The target is a minor capsid protein from Cellulosimicrobium, or possibly one domain of it.

Target sequence: MRAKQVGRAVAQQLAAAGVGTWNPDGVFTAGQTAITLKQVPPNPDRVISVTVYNVDEDPDPRSVTQAWSVQVRTRAPGIPDEVDELADDAHDALECHHTQWPEGVFVQRAHRHNFAPIGPDGNRRHERVDNYRIITAR

The binder was an antibody Fv, numbered here sequentially along each chain.

Starting sequences: VH: EVKLQESGGGLVQPGGSMKLSCVASGFPFEFFSMSWVRQSPEKGLEWVAEIRKKSRNYATHYAESVKGKFIISRDDSKSRLYLQMNSLRAEDTGIYYCVLFNRSDPLTDYWGQGTSVTVSS VL: DIQLTQSPAFMAASPGEKVTITCSVSSSINEYYLHWYQQKSETSPKPWIYGASNLASGVPVRFSGSGSGTSYSLTISSMEAEDAATYYCQQYNNYPYTFGGGTKLEIK

Structure prediction before any mutation:
Amino acid sequence: MRAKQVGRAVAQQLAAAGVGTWNPDGVFTAGQTAITLKQVPPNPDRVISVTVYNVDEDPDPRSVTQAWSVQVRTRAPGIPDEVDELADDAHDALECHHTQWPEGVFVQRAHRHNFAPIGPDGNRRHERVDNYRIITAR
Amino acid sequence: EVKLQESGGGLVQPGGSMKLSCVASGFPFEFFSMSWVRQSPEKGLEWVAEIRKKSRNYATHYAESVKGKFIISRDDSKSRLYLQMNSLRAEDTGIYYCVLFNRSDPLTDYWGQGTSVTVSS
Amino acid sequence: DIQLTQSPAFMAASPGEKVTITCSVSSSINEYYLHWYQQKSETSPKPWIYGASNLASGVPVRFSGSGSGTSYSLTISSMEAEDAATYYCQQYNNYPYTFGGGTKLEIK
Repeated sequence: MRAKQVGRAVAQQLAAAGVGTWNPDGVFTAGQTAITLKQVPPNPDRVISVTVYNVDEDPDPRSVTQAWSVQVRTRAPGIPDEVDELADDAHDALECHHTQWPEGVFVQRAHRHNFAPIGPDGNRRHERVDNYRIITAR
Repeated sequence: EVKLQESGGGLVQPGGSMKLSCVASGFPFEFFSMSWVRQSPEKGLEWVAEIRKKSRNYATHYAESVKGKFIISRDDSKSRLYLQMNSLRAEDTGIYYCVLFNRSDPLTDYWGQGTSVTVSS
Repeated sequence: DIQLTQSPAFMAASPGEKVTITCSVSSSINEYYLHWYQQKSETSPKPWIYGASNLASGVPVRFSGSGSGTSYSLTISSMEAEDAATYYCQQYNNYPYTFGGGTKLEIK
């Protein structure tokens, strides 16, 4: 299983849960919550960016289990509570046990192990990062 | 494709009770907060109640006009939304819509076709 | 409670006329939670404009929306017969969610 597949599965799981819009080839409108990979675009104001940044593999060649480190970065305009609500919606879409996700990814466990506010950018949009451990079968 | 289909409306006498149902398909129902909206000639469109999604512990909110007499509920295993209406009065007459208002992604709202409720003696 | 006041309640316009419908909101809201609906006789309301300014799929480009805070508007740049309908604004920024009283738009 590759990092790109896991990133797309996270993005599509978020979209299926209604947290935002996944459109890898398109331009987002100002009212959408954009789900992106690796990038936090300048627009729209509401963004969920998914970055897969590590994998731990079992050294046993018979093992199919991989543990992925995935960062979910959220941005929203307005008061600080708006970004927290968006991040909590993402958390609820992703936190699971023994769940089939898109892209053929079976998740044995997905768990948020920490989060941190980043504060506002220069345009009064608040940001936050939530870090997940996602255990998949290869 | 998202589909919302209401049922359970009809004629009821004042003081009576009625339970509306909405069957949802085409999306994972447990991740969405759901509302009832009604429409009458006298009052126009009026939001009635909302039950939040699973992640919000199914919290409920009601319009003041129905608080204490209507009960919104859901069954995620059946993808169904319900509205138990008690102590019905003529002013509760209208078309009742099952509606998805998505606060996480505002461009993805959906409306059912509506079910008619008539409270008449 | 956030009150939405639409103006005018009724309007007639000739083909080709510019039409503007307003929605005044009693307290400032985030415009992403301000929607417009079109309703024709015997049908459910249809999403028309999302987040104050974003046209729903299939809505003609002669429609536009604008506004923020307490003042919003829906504009038809050139009225057509098919645009005759009732238009509602709606907010779901705060409980209770509320609708405007509607603007009935007729063709002359």

The site on the target combined a small-sided helical patch (A16, A17), an acidic helical stretch (E82 to D92), R46 on a strand, and loops spanning G18 to T21 and T29 to T33. All structures and outcomes here were predicted by computer, and none was measured in an experiment.

## Heavy K53->Q

Heavy K53, in CDR-H2, formed a salt bridge with target D89. The glutamine mutant scored far below the starting design, and the model could not place it reliably. Glutamine is polar but neutral, so the acidic helix probably needed the positive charge.

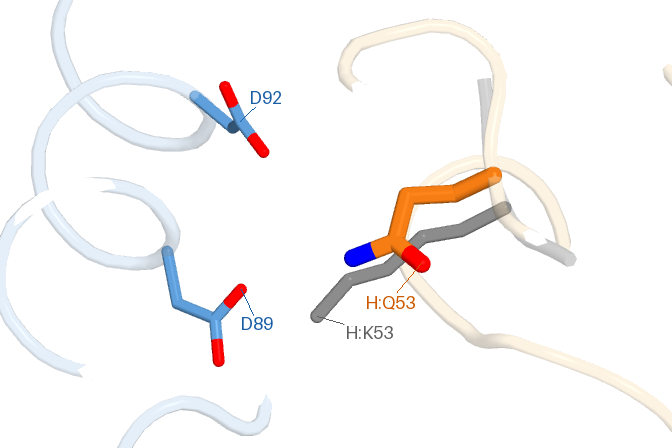
Heavy K53->Q near target D89 and D92, with the old side chain gray, the new one orange and target residues blue. In every panel, a dashed line is a polar contact in that particular model; some don't hold up in repeat predictions, and the text doesn't count them.

## Heavy L107->V

In CDR-H3, heavy L107 rested against target G31 and Q32. Valine was predicted to stabilize the complex, and this mutant became the running best. It retained the Q32 contact, while heavy R103 gained a salt bridge to target E85. A shorter side chain may have let the loop settle more comfortably.

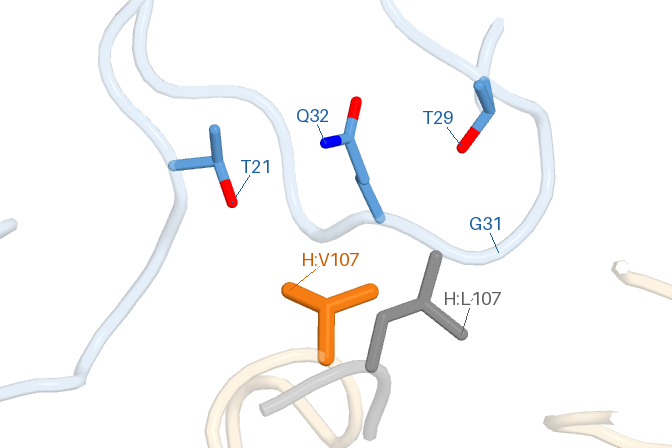
Heavy L107->V with target T21, T29, G31 and Q32.

## Heavy D105->R

Heavy D105, also in CDR-H3, lay against target G20 and T33, hydrogen bonding to T21 and to the backbone of T21 and T33. With arginine, the design fell far below the running best and had no dependable binding mode. A long, positive hydrogen-bond donor was probably a poor substitute for a compact acceptor.

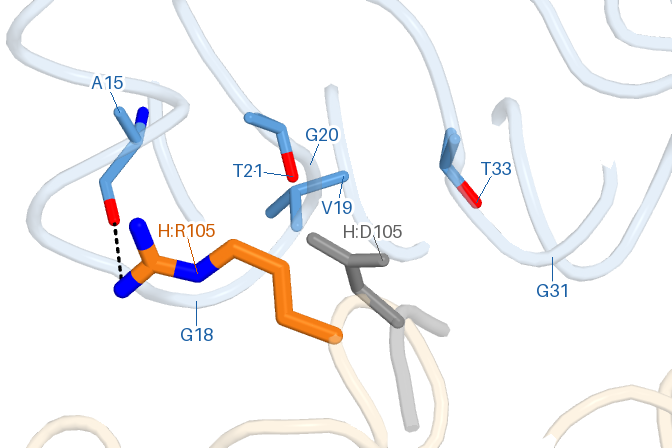
Heavy D105->R among target A15, G18 to T21, G31 and T33.

## Heavy D105->S

Serine replaced the same aspartate between target T21 and T33. This mutant scored far below the running best, its placement uncertain. Being small and polar was apparently insufficient, perhaps because a hydroxyl cannot span the bonds a carboxylate makes.

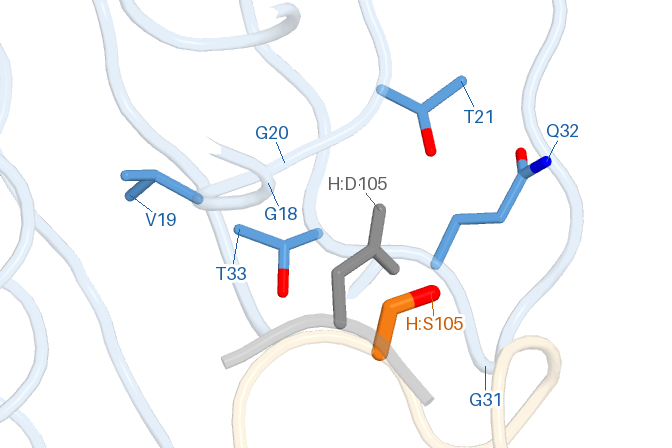
Heavy D105->S with target G18 to T21 and G31 to T33.

## Heavy F31->N

The ring of heavy F31, in CDR-H1, sat on target A17. Asparagine was predicted to destabilize the complex severely, and no trustworthy arrangement emerged. A small amide likely could not cover this nonpolar patch.

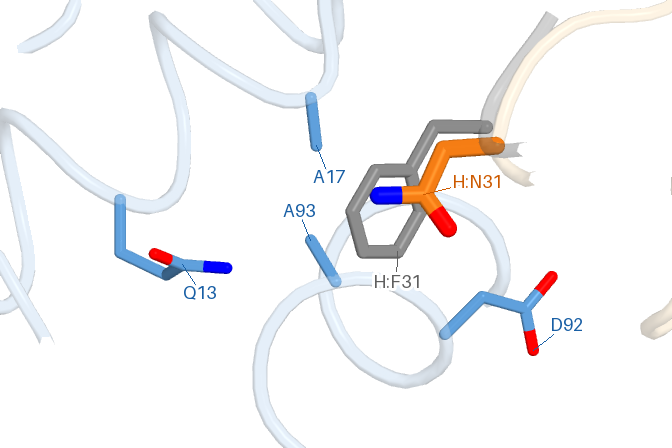
Heavy F31->N, overlaid on the earlier design's pose, near target Q13, A17, D92 and A93.

## Light Y32->L

In the running best, light Y32 of CDR-L1 hydrogen bonded to target T33 and R46 and leaned on R46. The leucine mutant scored about level and was not kept. Leucine touched target G31 and R46 without hydrogen bonding. Also gone were the heavy R103 bridge to target E85 and the packing of light Y33 and N54 on target E82 and G31, respectively. Those contacts were apparently dispensable, or offset by the new packing.

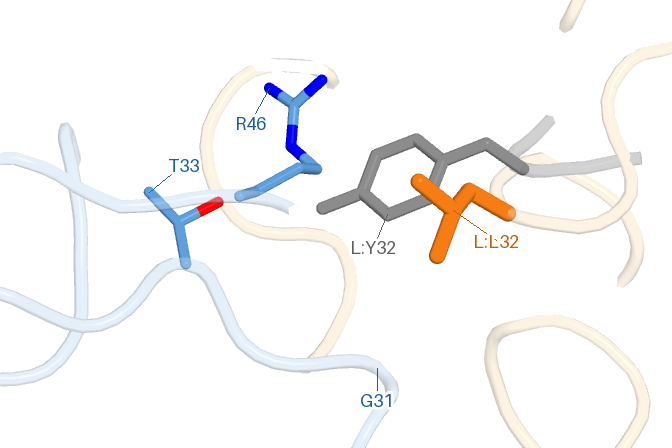
Light Y32->L beside target G31, T33 and R46.

## Heavy P106->L

Heavy P106 made no lasting contact with the target. Swapping it for leucine dropped the design far below the running best and left its docking unresolved. Contacts do not explain this, but proline restricts the backbone and may have held neighboring heavy D105 in position.

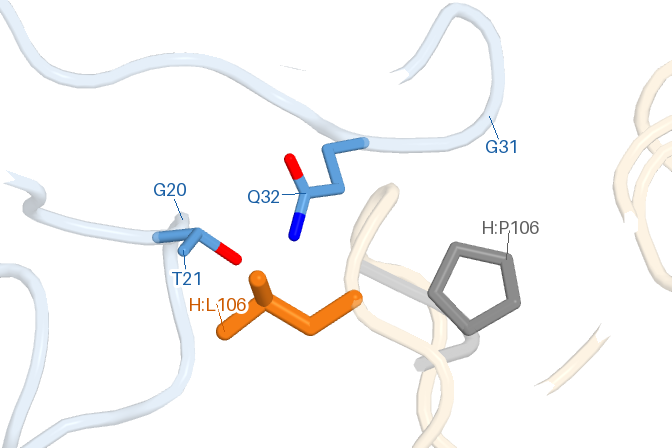
Heavy P106->L, overlaid on the earlier design's pose, with target G20, T21, G31 and Q32.

## Heavy P28->F and D105->H

This mutant paired phenylalanine at heavy P28, which touched target A16 from CDR-H1, with histidine at heavy D105, which bonded to target T21 and T33. Together they scored far below the running best, with no convincing fit. Disturbing the aspartate's bonds was a plausible cause, though this mutant could not separate the swaps.

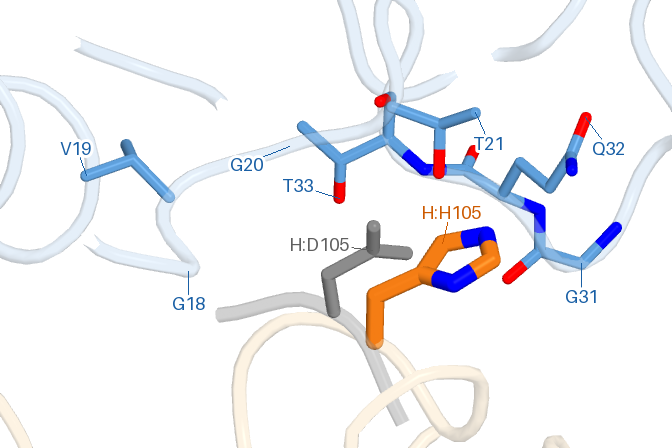
Heavy D105->H from the double mutant, overlaid on the earlier design's pose, with target G18 to T21 and G31 to T33.

## Light N54->L

Light N54, in CDR-L2, contacted target A30 and G31 and hydrogen bonded to the G31 backbone. The prediction was that leucine would plainly destabilize the complex, so it was dropped. It touched target T29 instead. Glycine leaves its backbone accessible, which likely favored a polar partner.

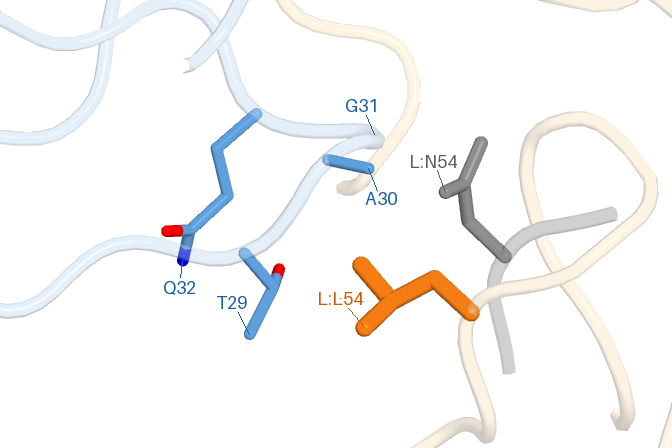
Light N54->L alongside target T29 to Q32.

## Heavy D105->L

Leucine took the place of heavy D105 against target G20, T21 and T33. The result scored far below the running best, and the model found no credible complex. Leucine has roughly aspartate's branched shape but no side-chain hydrogen bonds, suggesting that shape alone was not enough.

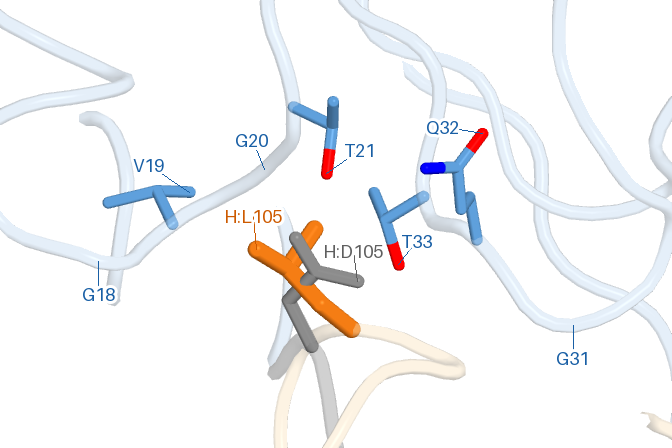
Heavy D105->L, overlaid on the earlier design's pose, with target G18 to T21 and G31 to T33.

## Heavy T108->I

Heavy T108, in CDR-H3, had no consistent partner on the target. The isoleucine mutant scored above the running best and replaced it, carrying heavy V107 along. Isoleucine reached target G18, and heavy K53 added a salt bridge to target D92. Heavy S104 gained a hydrogen bond to the target's G18 backbone and traded its bond to target D89 for packing, while heavy R103 lost its bridge to target E85. The added nonpolar reach probably helped seat the loop.

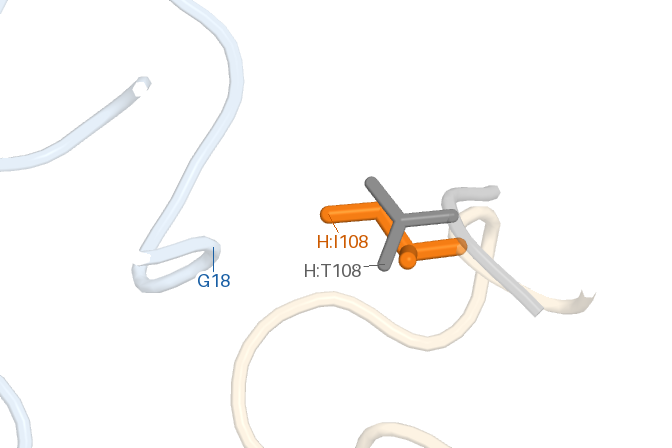
Heavy T108->I next to target G18.

## Heavy P28->L and S33->A

Both swaps lay in CDR-H1, where heavy P28 touched target A16 and heavy S33 had no regular target contact. The pair was predicted to stabilize the complex, and both joined the running best. Leucine still met A16, alanine made no persistent contact, and heavy R103 regained a backbone hydrogen bond to target R46. Better coverage of A16 or a subtle change in loop shape could be responsible, but neither swap was tested alone.

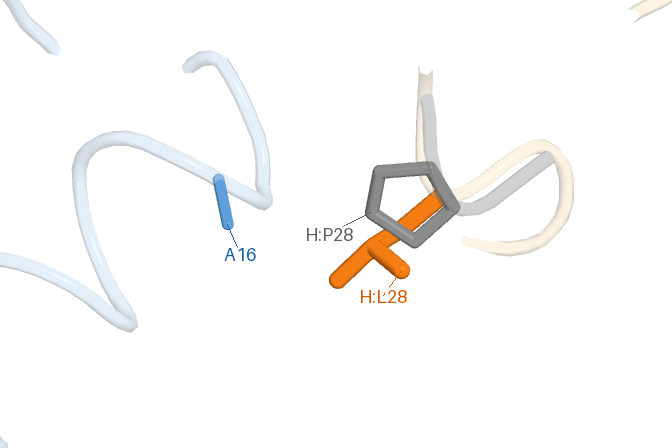
Heavy P28->L from the double mutant, beside target A16.

## Heavy F31->Y

Heavy F31 now covered target A17 and A93. Tyrosine left the score essentially unchanged, so phenylalanine stayed. The new ring preserved both contacts and hydrogen bonded to target Q13. Taken with the asparagine mutant, this suggested that the ring mattered and the hydroxyl added little.

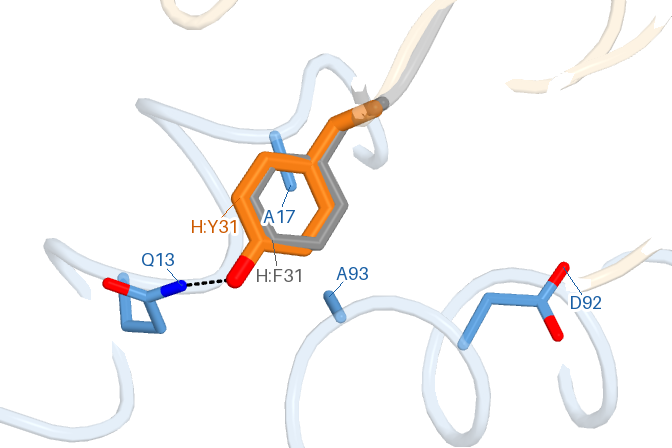
Heavy F31->Y with target Q13, A17, D92 and A93.

## Heavy D105->H

Histidine was now tried alone at heavy D105, which still bonded to target T21 and T33. It scored plainly below the running best and was not kept. Histidine touched target V19, G20, Q32 and T33 and bonded to T21 and the T33 backbone, but missed the T21 backbone. Light Y32 gained hydrogen bonds to target T33 and R46, while heavy R103, S104 and V107 lost contacts with target R46, V19 and Q32, respectively. The bulkier ring seemed to mimic aspartate only partly, unsettling its neighbors.

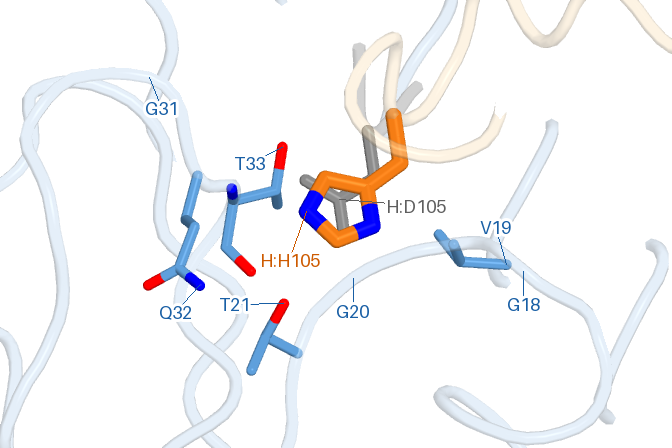
Heavy D105->H amid target G18 to T21 and G31 to T33.

## What the target wants

The overall best carried heavy P28->L, S33->A, L107->V and T108->I. It scored far above the start, with a confidently predicted interface.

Final sequences: VH: EVKLQESGGGLVQPGGSMKLSCVASGFLFEFFAMSWVRQSPEKGLEWVAEIRKKSRNYATHYAESVKGKFIISRDDSKSRLYLQMNSLRAEDTGIYYCVLFNRSDPVIDYWGQGTSVTVSS VL: DIQLTQSPAFMAASPGEKVTITCSVSSSINEYYLHWYQQKSETSPKPWIYGASNLASGVPVRFSGSGSGTSYSLTISSMEAEDAATYYCQQYNNYPYTFGGGTKLEIK

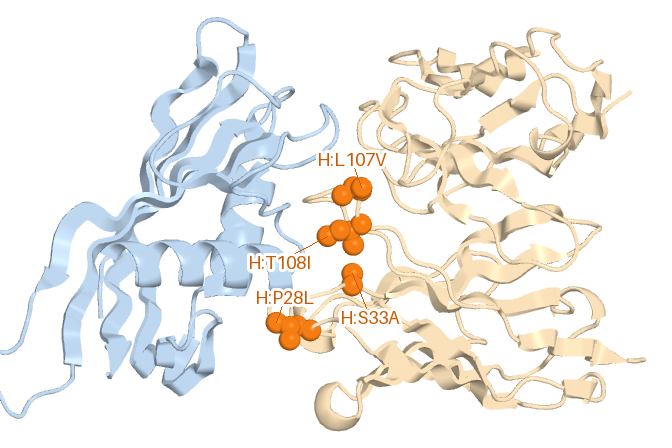
The whole final complex, with the target pale blue, the binder pale orange and side chains that differ from the start as orange spheres.

The predictions favor aspartate at heavy 105, bonding to target T21 and T33, with proline beside it at heavy 106. They favor lysine at heavy 53 facing target D89 and D92, which heavy R56 also bridged, and an aromatic ring at heavy 31 over target A17 and A93. Valine at heavy 107 and isoleucine at heavy 108 suit target Q32 and G18, while leucine at heavy 28 and alanine at heavy 33 are supported only as a pair. On the light chain, asparagine at 54 suits the target's G31 backbone, and position 32 accepts tyrosine or leucine.

The predictions argue against neutralizing heavy K53, removing the heavy F31 ring, putting leucine at heavy 106 or light 54, or replacing heavy D105, where every alternative tried scored below aspartate.